Scientist: The target is a Crp/Fnr family transcriptional regulator from Betaproteobacteria, with this sequence: MQNPPPPFNQNHLLAALPPAELERLKPHLELVHMPLGDVLCESGGRLSYVYFPTSAIISLHYILENGSSSEVAGVGNEGLLGISLFMGGENTPTWATVQTAGYCYRLKGPLLLQEFNQGGPLQRVLLRYTQALITQISQTAVCNRHHTIEQQLCRWLLLTLDRLNSQELVMTQELIASMLGVRREGITEAAGKLQQAEIIRYRRGHITVLNRAGLEGHVCECYEVVKKEFERLFRDVKKS

The starting minibinder is: RIEELLRAARELARRLRAQYDEAADDEGLDRPSALEQARFLVTLGYRHWRKRLPDSEAVRQMRRLLRAIRRAQAQ

This is the structural model for those sequences.
């Protein structure tokens, strides 16, 4: 039995739009499946669509000339991929890849820009999201500079699990290390400490959170800063 | 500068091969997911390095790894 398509309101930005605005967009929103590892955009590339994830998670990351990389932000059902389409730049400086397989609704770039330039509710939602995304990126920069790998792992896990509405993550330690921009050995050590504390169970390619309160007790302040910024986004948008 | 990039690309190719070997040896329950994640990392490395060092042995190794992973996924 095939699952029915997810409702549009499973993406929180689309859910924040007034019904009349959403109805105008619906005929142009296309549901697409996003396989793990798909490259939606490379550095300097141009996006033809904006993507509104429902169950997929997209990683925004930089890859340096020497191949070293670090994720600067995640994009799940709280946001969208494609701010460059309305912020004035045609190219994106980041790679955008599918970190977690799932679905997105997508909208052609020219249509998004046309609706954005109307100056209505869509514009306000997208600009407010852009501010929250900047906060997420800024907090990642601070976290990577000042916090331990264990704290970074806890932050990344909590943000990822919030986007999945799940207590299990299917991801290898090598992939996590690539996302955090650290050596695999550092992830192995950090995960081992969390497992010894019975906060997580790691089984090859699977991380299960056994004690979420414990995970929240180990994380640095960066998780709450990002979480509260997105909560403020949705309060502010609803008041408009 | 070129020598530094060649060294970085070779080291990545070695790590990617090791991850594939781990994924290919996985028990059946986790093997499809592990292979898919290995493919993801090889794809990133290949796309990055083919632009910079297209004729390098590292890029040839990553291309061969991609083919090997796709064959393993088909099984």
């Amino acid at each position: 039995m095939q699952n029915p398509p997810p409702p549009f309101n499973q993406n929180h930005l689309l859910a924040a739009l007034p019904p009349a605005e959403l109805e105008r967009l619906k005929p142009h929103l296309e549901l697409v499946h996003m396989p793990l590892g798909d490259v939606l955009c490379e550095s300097g590339g141009r996006l033809s669509y904006v993507y509104f994830p429902t169950s997929a998670i997209i990683s925004l990351h930089y890859i340096l000339e020497n191949g070293s990389s670090s994720e600067v932000a995640g994009v799940g059902n709280e946001g969208l991929l494609g701010i460059s389409l309305f912020m004035g730049g045609e190219n994106t400086p980041t790679w955008a890849t599918v970190q977690t397989a799932g679905y997105c609704y997508r909208l052609k770039g020219p249509l998004l820009l046309q609706e954005f330039n109307q100056g209505g509710p869509l514009q306000r939602v997208l600009l407010r999201y852009t501010q929250a995304l900047i906060t997420q990126i800024s907090q990642t920069a601070v976290c990577n500079r000042h916090h331990t790998i264990e704290q970074q792992l806890c932050r990344w896990l909590l943000l990822t699990l919030d986007r999945l509405n799940s207590q299990e993550l299917v991801m290898t330690q090598e992939l996590i290390a690539s996302m955090l921009g650290v050596r695999r050995e550092g992830i192995t050590e950090a995960a081992g400490k969390l497992q010894q504390a019975e906060i997580i169970r790691y089984r090859r390619g699977h991380i299960t959170v056994l004690n979420r309160a414990g995970l929240e007790g180990h994380v640095c302040e960066c998780y709450e800063v990002v979480k509260k910024e997105f909560e403020r986004l949705f309060r502010d948008v609803k008041k408009s | 500068r070129i020598e530094e990039l060649l060294r970085a690309a070779r080291e990545l190719a070695r790590r990617l091969r090791a991850q594939y070997d781990e994924a290919a040896d996985d028990e059946g329950l986790d093997r499809p997911s592990a292979l898919e994640q290995a493919r993801f990392l090889v794809t990133l490395g290949y796309r990055h390095w083919r632009k910079r060092l297209p004729d390098s042995e590292a890029v040839r190794q990553m291309r061969r790894l991609l083919r090997a992973i796709r064959r393993a996924q088909a099984q």

All structures and effects here are computed, with each outcome resting on how a structure prediction rates the interface.

The first trial is E36->D/Q37->N, on the binder's second helix. E36 rests against the target's L36, while Q37 packs on M171, T172 and L175 and hydrogen-bonds to T172 and the V170 backbone. What does shortening both do?

Colleague: It ranks about the same, so the starting design remains the template, the best so far on which each trial builds. D36 still meets L36. N37 gives up the target's V170 and M171 but keeps T172 and L175, which suggests a shorter amide is enough.

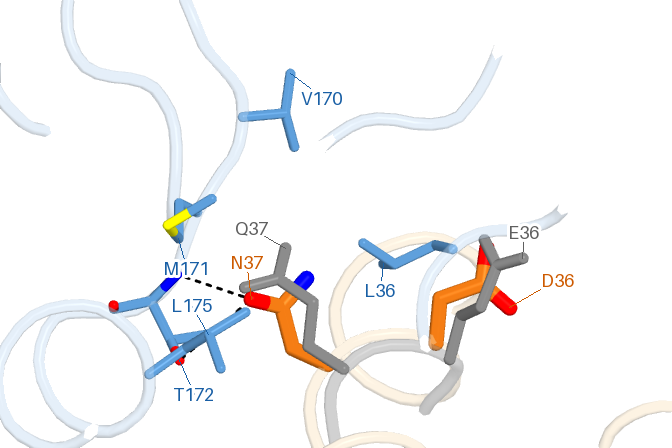
E36->D/Q37->N near the target's L36, V170, M171, T172 and L175, with old side chains gray, new ones orange and target residues blue. These views use one predicted model apiece and draw its polar contacts as dashes; the text goes by what most predictions agree on, which may be fewer bonds.

Scientist: What about L5->Y/E22->R/F40->M/L44->Y? On the first helix, L5 touches the target's E65 and N66, and E22 pairs with R184 and R204. On the second, F40 packs against L36, G37, T97 and L175, and L44 against H61 and W95.

Colleague: It ranks far lower, with no reliable binding arrangement predicted. Placing arginine opposite the target's arginines may cause repulsion, and changing the central hydrophobic residues may spoil their fit.

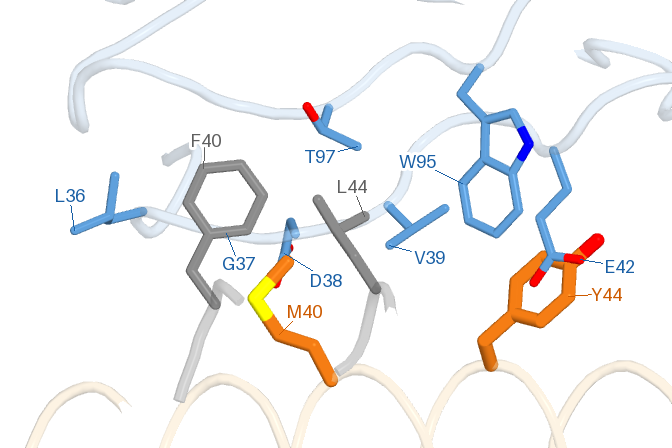
F40->M/L44->Y overlaid on the template's pose, near the target's L36, G37, W95 and T97.

Scientist: And Q37->M/R39->F? Q37 hydrogen-bonds around the target's T172, and R39 to the backbone of its L36.

Colleague: This is expected to be a much weaker binder, and its placement is uncertain. Neither new side chain can donate those hydrogen bonds, a plausible cost, though the effects cannot be separated.

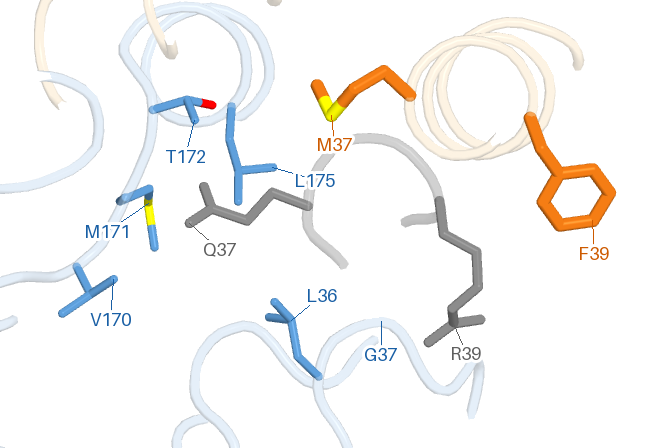
Q37->M/R39->F superimposed on the template's pose, beside the target's L36, V170, T172 and L175.

Scientist: Next is A23->Q/H48->L. A23, on the first helix, only grazes the target's R204. H48, on the second, lies against I63 and hydrogen-bonds to the backbone of L64, E65 and G67.

Colleague: The modelled interface deteriorates sharply, leaving no dependable pose. I suspect H48->L more, because leucine can pack but its side chain offers nothing to the polar backbone of that target loop.

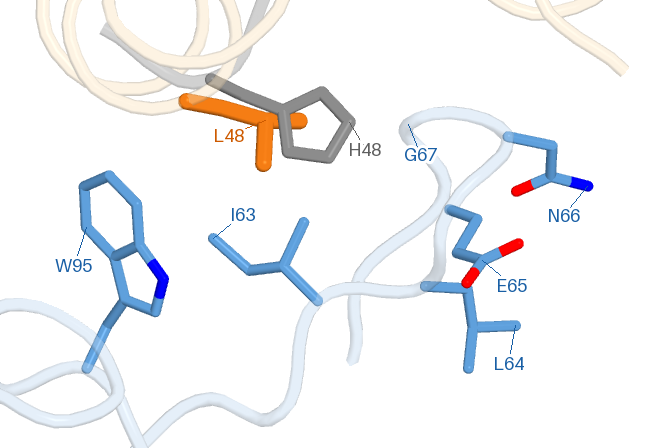
H48->L beside the target's I63, L64, E65 and G67.

Scientist: How does R15->Q/Q37->E fare? R15, on the first helix, just brushes the target's E174, and Q37 is the amide beside T172.

Colleague: The pair is predicted to impair binding severely, and no convincing complex emerges. Glutamate has glutamine's shape but lacks its hydrogen-bond donor. The changes also make the binder more negative near the target's E174, which may add to the penalty.

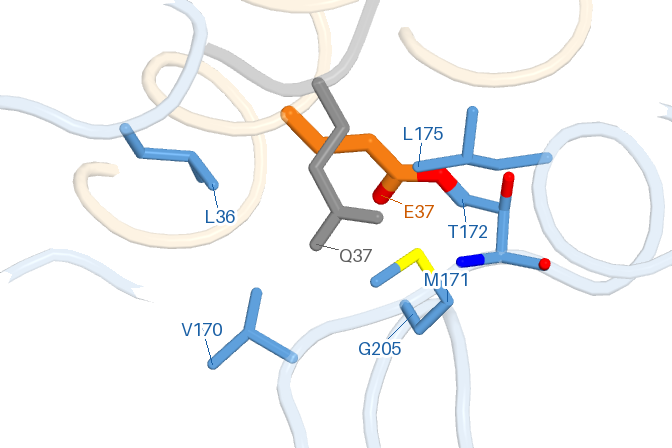
Q37->E among the target's V170, M171, T172 and L175.

Scientist: Now consider L12->W/S33->H. L12, on the first helix, has no consistent target contact, and S33, on the second, hardly reaches the target's V170.

Colleague: That ranks higher and becomes the template. W12 packs on the target's G67 and hydrogen-bonds to the N66 backbone, while H33 settles against V170. Although the binder's L5 slips off N66, the larger rings seem to fill unused space. Either or both could account for the gain.

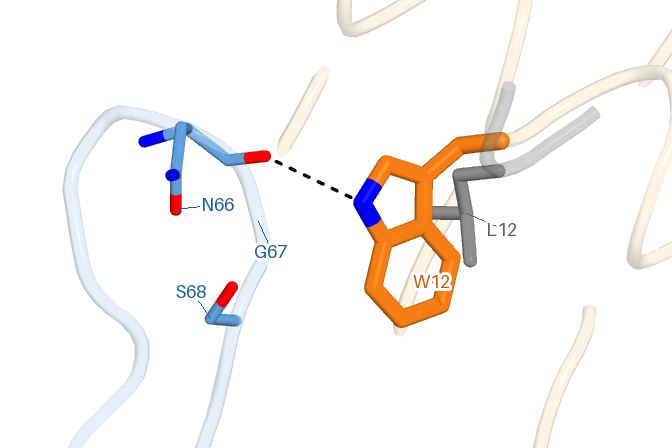
L12->W next to the target's N66, G67 and S68.

Scientist: What happens with R15->Y/D26->E/L41->G/R47->F? In this template, R15 forms a salt bridge with the target's E174, and D26, in the loop between the helices, with R204. On the second helix, L41 packs on E174 and L175, while R47 lies along V39 and W95 and pairs with E42.

Colleague: A far weaker binder is expected, with no trustworthy pose. Both arginines' charges disappear, and glycine removes packing and tends to destabilize helices. Any of these could contribute.

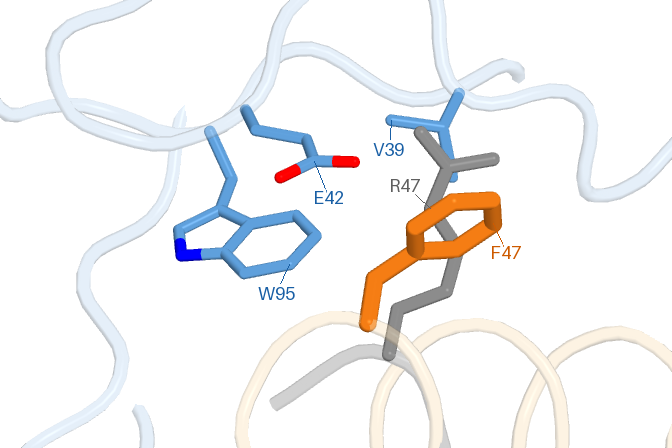
R47->F by the target's V39, E42 and W95.

Scientist: Then there is R1->H/Q19->D/P32->A/Q37->N. The terminal R1 and the second helix's P32 have no lasting target contact here. Q19, on the first helix, touches the target's E174, and Q37 spans V170 to T172 and L175.

Colleague: The modelled interface improves, and all four substitutions enter the template. H1 hydrogen-bonds to the target's E65, D19 stays against E174, and N37 holds the T172 backbone and L175, though W12 loses its bond to N66. A32 makes no steady contact, but alanine may suit the helix better than proline. Q37->N brought no gain in its earlier pairing, so the benefit may lie elsewhere.

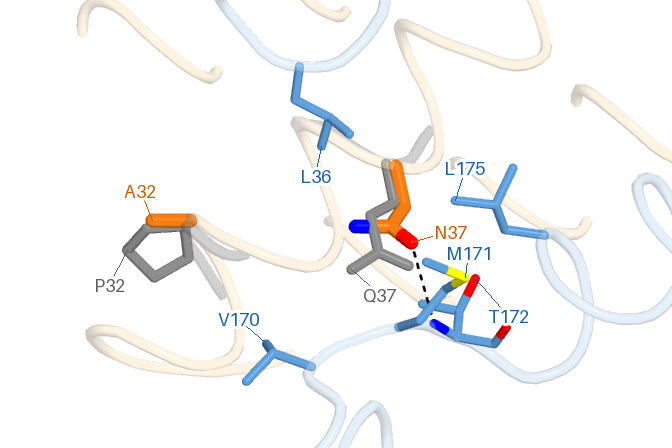
P32->A/Q37->N with the target's V170, M171, T172 and L175.

Scientist: What of L5->N/D19->H/R47->I/W49->S? L5 and the second helix's W49 sit against the target loop around N66. D19 touches E174, and R47 engages V39, E42 and W95.

Colleague: This ranks much lower. H19 adds contact with the target's T172, but S49 leaves the loop, N5 keeps only E65, and I47 loses V39 and the salt bridge. The binder's H48 also loosens its hold, so a weakened grip on that loop is a likely cause.

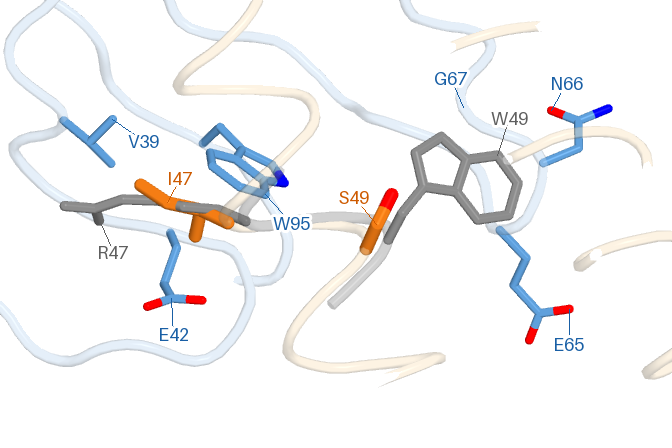
R47->I/W49->S near the target's V39, E42, N66, G67 and W95.

Scientist: And F40->K/R52->H? F40 occupies the patch formed by the target's L36, G37, T97 and L175. R52, further along the same helix, touches E65.

Colleague: Predicted binding is badly impaired. K40 finds a hydrogen bond to the target's V98 backbone but loses L36 and T97. H52 still touches E65, while the binder's K51 loses its salt bridge to E42. A charged chain is probably a poor replacement for a ring on this largely nonpolar patch.

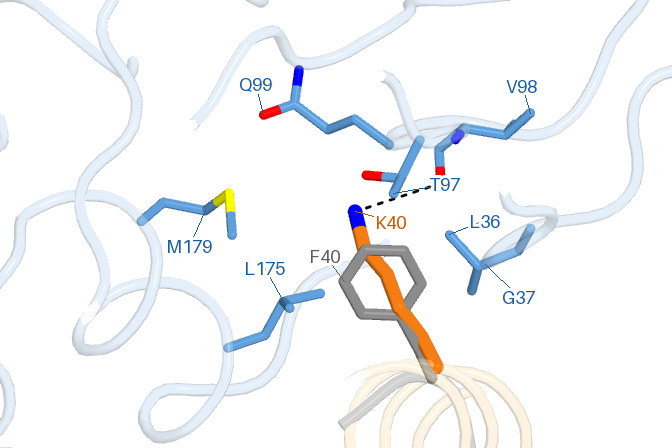
F40->K among the target's L36, G37, T97, V98 and L175.

Scientist: Take F40->L/H48->M. F40 covers that same patch, and H48 binds the backbone of the target's L64 to G67 loop.

Colleague: The variant falls far down the ranking. L40 no longer reaches the target's T97, and M48 packs on I63, G67 and W95 without histidine's hydrogen bonds. The binder's R52 picks up bonds to that loop, but L44 loses H61. Hydrophobic character alone appears insufficient at one or both positions.

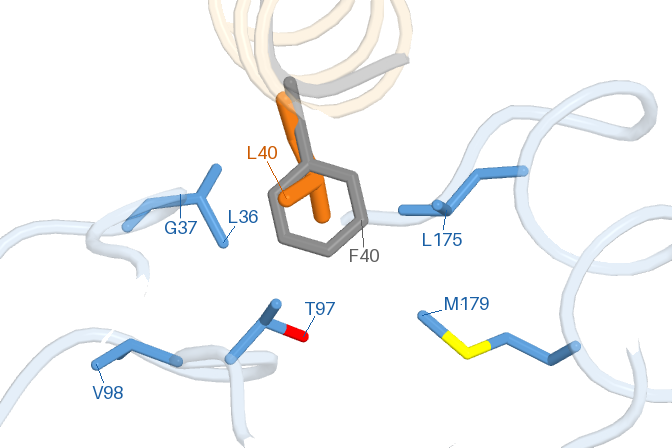
F40->L facing the target's L36, G37, T97 and L175.

Scientist: How about D26->S/L41->F? D26 forms a salt bridge with the target's R204, and L41 rests on E174 and L175.

Colleague: The modelled interface deteriorates greatly. S26 scarcely reaches R204. F41 adds the target's S178, yet the binder's A8, D19 and E22 lose contacts with N66, E174 and R184, respectively. The ring may nudge the first helix away, compounding the lost charge pair.

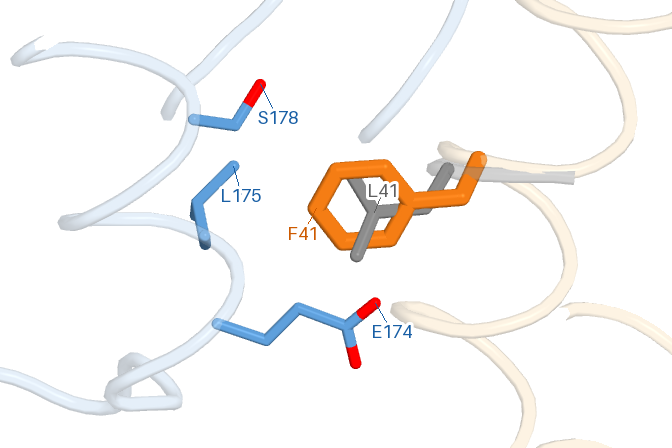
L41->F against the target's E174, L175 and S178.

Scientist: What does E36->V/H48->S do? E36 leans on the target's L36, and H48 both packs and hydrogen-bonds at the loop after I63.

Colleague: It is expected to be a weaker binder, though the drop is smaller than in the other H48 trials. V36 keeps L36. S48 touches the target's I63 and W95 but makes none of the loop hydrogen bonds, and several polar contacts elsewhere vanish. Serine is probably too short to stand in for histidine.

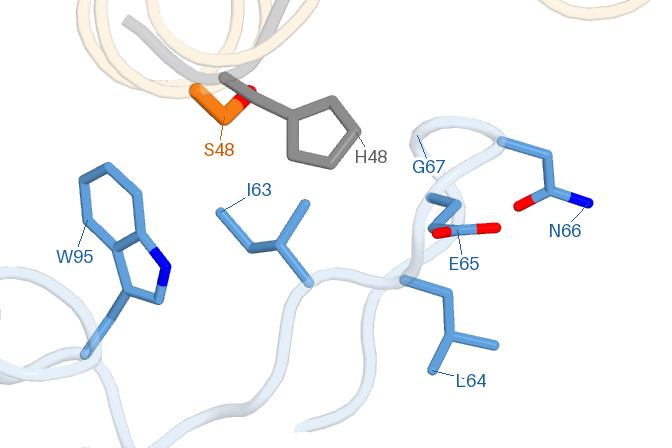
H48->S near the target's I63, L64, E65, G67 and W95.

Scientist: Next comes D30->Q/R47->M. D30, early in the second helix, hydrogen-bonds to the target's H206. R47 packs along V39 and W95 and pairs with E42.

Colleague: The ranking is essentially unchanged, and the template stays. Q30 only skims the target's R203 and R204, while M47 preserves the packing on V39, E42 and W95. This suggests that a long, flexible side chain matters more at binder position 47 than its charge.

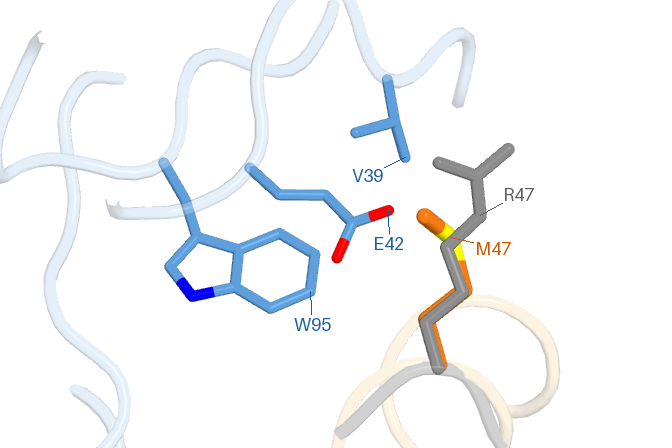
R47->M alongside the target's V39, E42 and W95.

Scientist: And R39->W/F40->W? R39 bonds to the target's L36 backbone, and F40 fits between L36, G37, T97 and L175.

Colleague: They are predicted to impair binding heavily, and the binder has no well-defined placement. Adjacent tryptophans may be too bulky here. Losing R39's bond seems a lesser concern, since it also disappeared in the previous trial without an overall penalty.

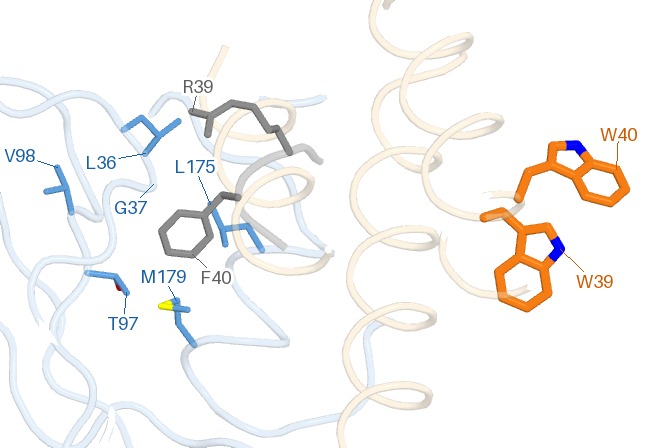
R39->W/F40->W laid onto the template's pose, near the target's L36, G37, T97 and L175.

Scientist: What about E22->D/E36->K? E22 pairs with the target's R184 and R204, and E36 touches its L36.

Colleague: Predicted binding holds about level, so neither is carried forward. D22 retains the salt bridge to R184, and K36 has only glancing contact with L36. One arginine partner apparently suffices for binder position 22, while position 36 tolerates even a charge reversal.

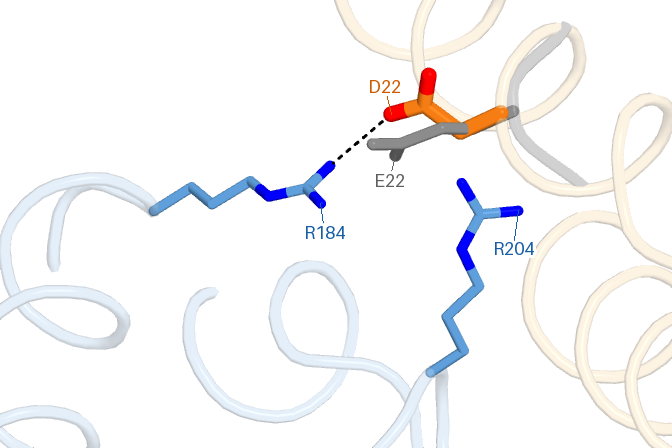
E22->D opposite the target's R184 and R204.

Scientist: How does L29->E/G45->Q do? Both sit in the second helix, and neither makes steady contact with the target.

Colleague: The pair is predicted to improve binding and becomes the template. Q45 hydrogen-bonds to the target's G67 backbone, while E29 stays clear of the target. The binder's W12 regains its bond to N66 and R15 packs on E174, though R52 leaves E65. Replacing glycine may also steady the helix, but neither substitution is tested alone.

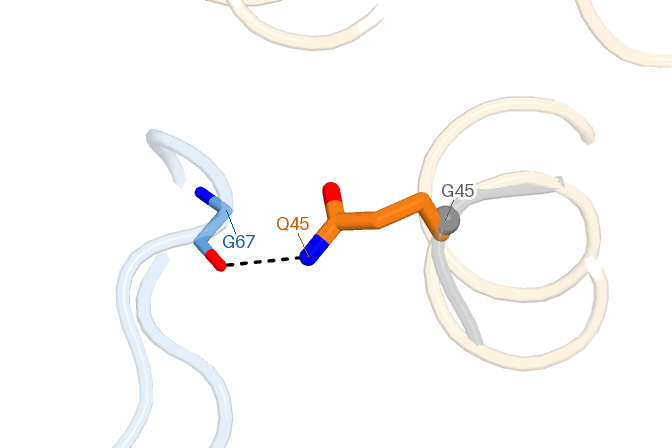
G45->Q beside the target's G67.

Scientist: Which design is best overall?

Colleague: That last one, which ranks far higher than the start and has a confidently predicted interface. It carries R1->H/L12->W/Q19->D/L29->E/P32->A/S33->H/Q37->N/G45->Q, giving: HIEELLRAAREWARRLRADYDEAADDEGEDRAHALENARFLVTLQYRHWRKRLPDSEAVRQMRRLLRAIRRAQAQ

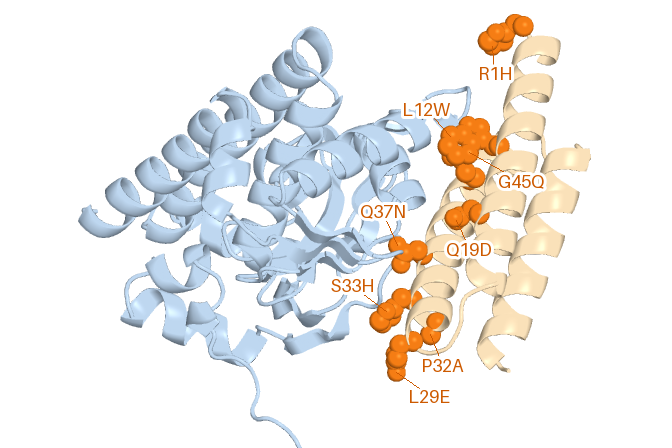
The whole final complex, with the target pale blue, the binder pale orange and side chains that differ from the start as orange spheres.

Scientist: So what does this target want from a binder?

Colleague: With the caution that substitutions always came in groups, the predictions favor a hydrophobic center on the binder's second helix: F40 over the target's L36, G37, T97 and L175, L41 against E174 and L175, and L44 on H61 and W95. Around the target's L64 to G67 loop, they favor side chains that bond to backbone or pack closely, namely H48, Q45, W12 and W49.

Binder position 37 does best with an amide facing the target's T172, with H33 nearby covering V170. Position 47 suits a long arginine or methionine. Acidic residues at 22 and 26 complement the target's R184 and R204, and R15 complements E174, while positions 30 and 36 look more forgiving.

The predictions argue against replacing F40 or H48, greatly shrinking or enlarging L41, putting methionine or glutamate at 37, and facing the target's arginines with positive charge.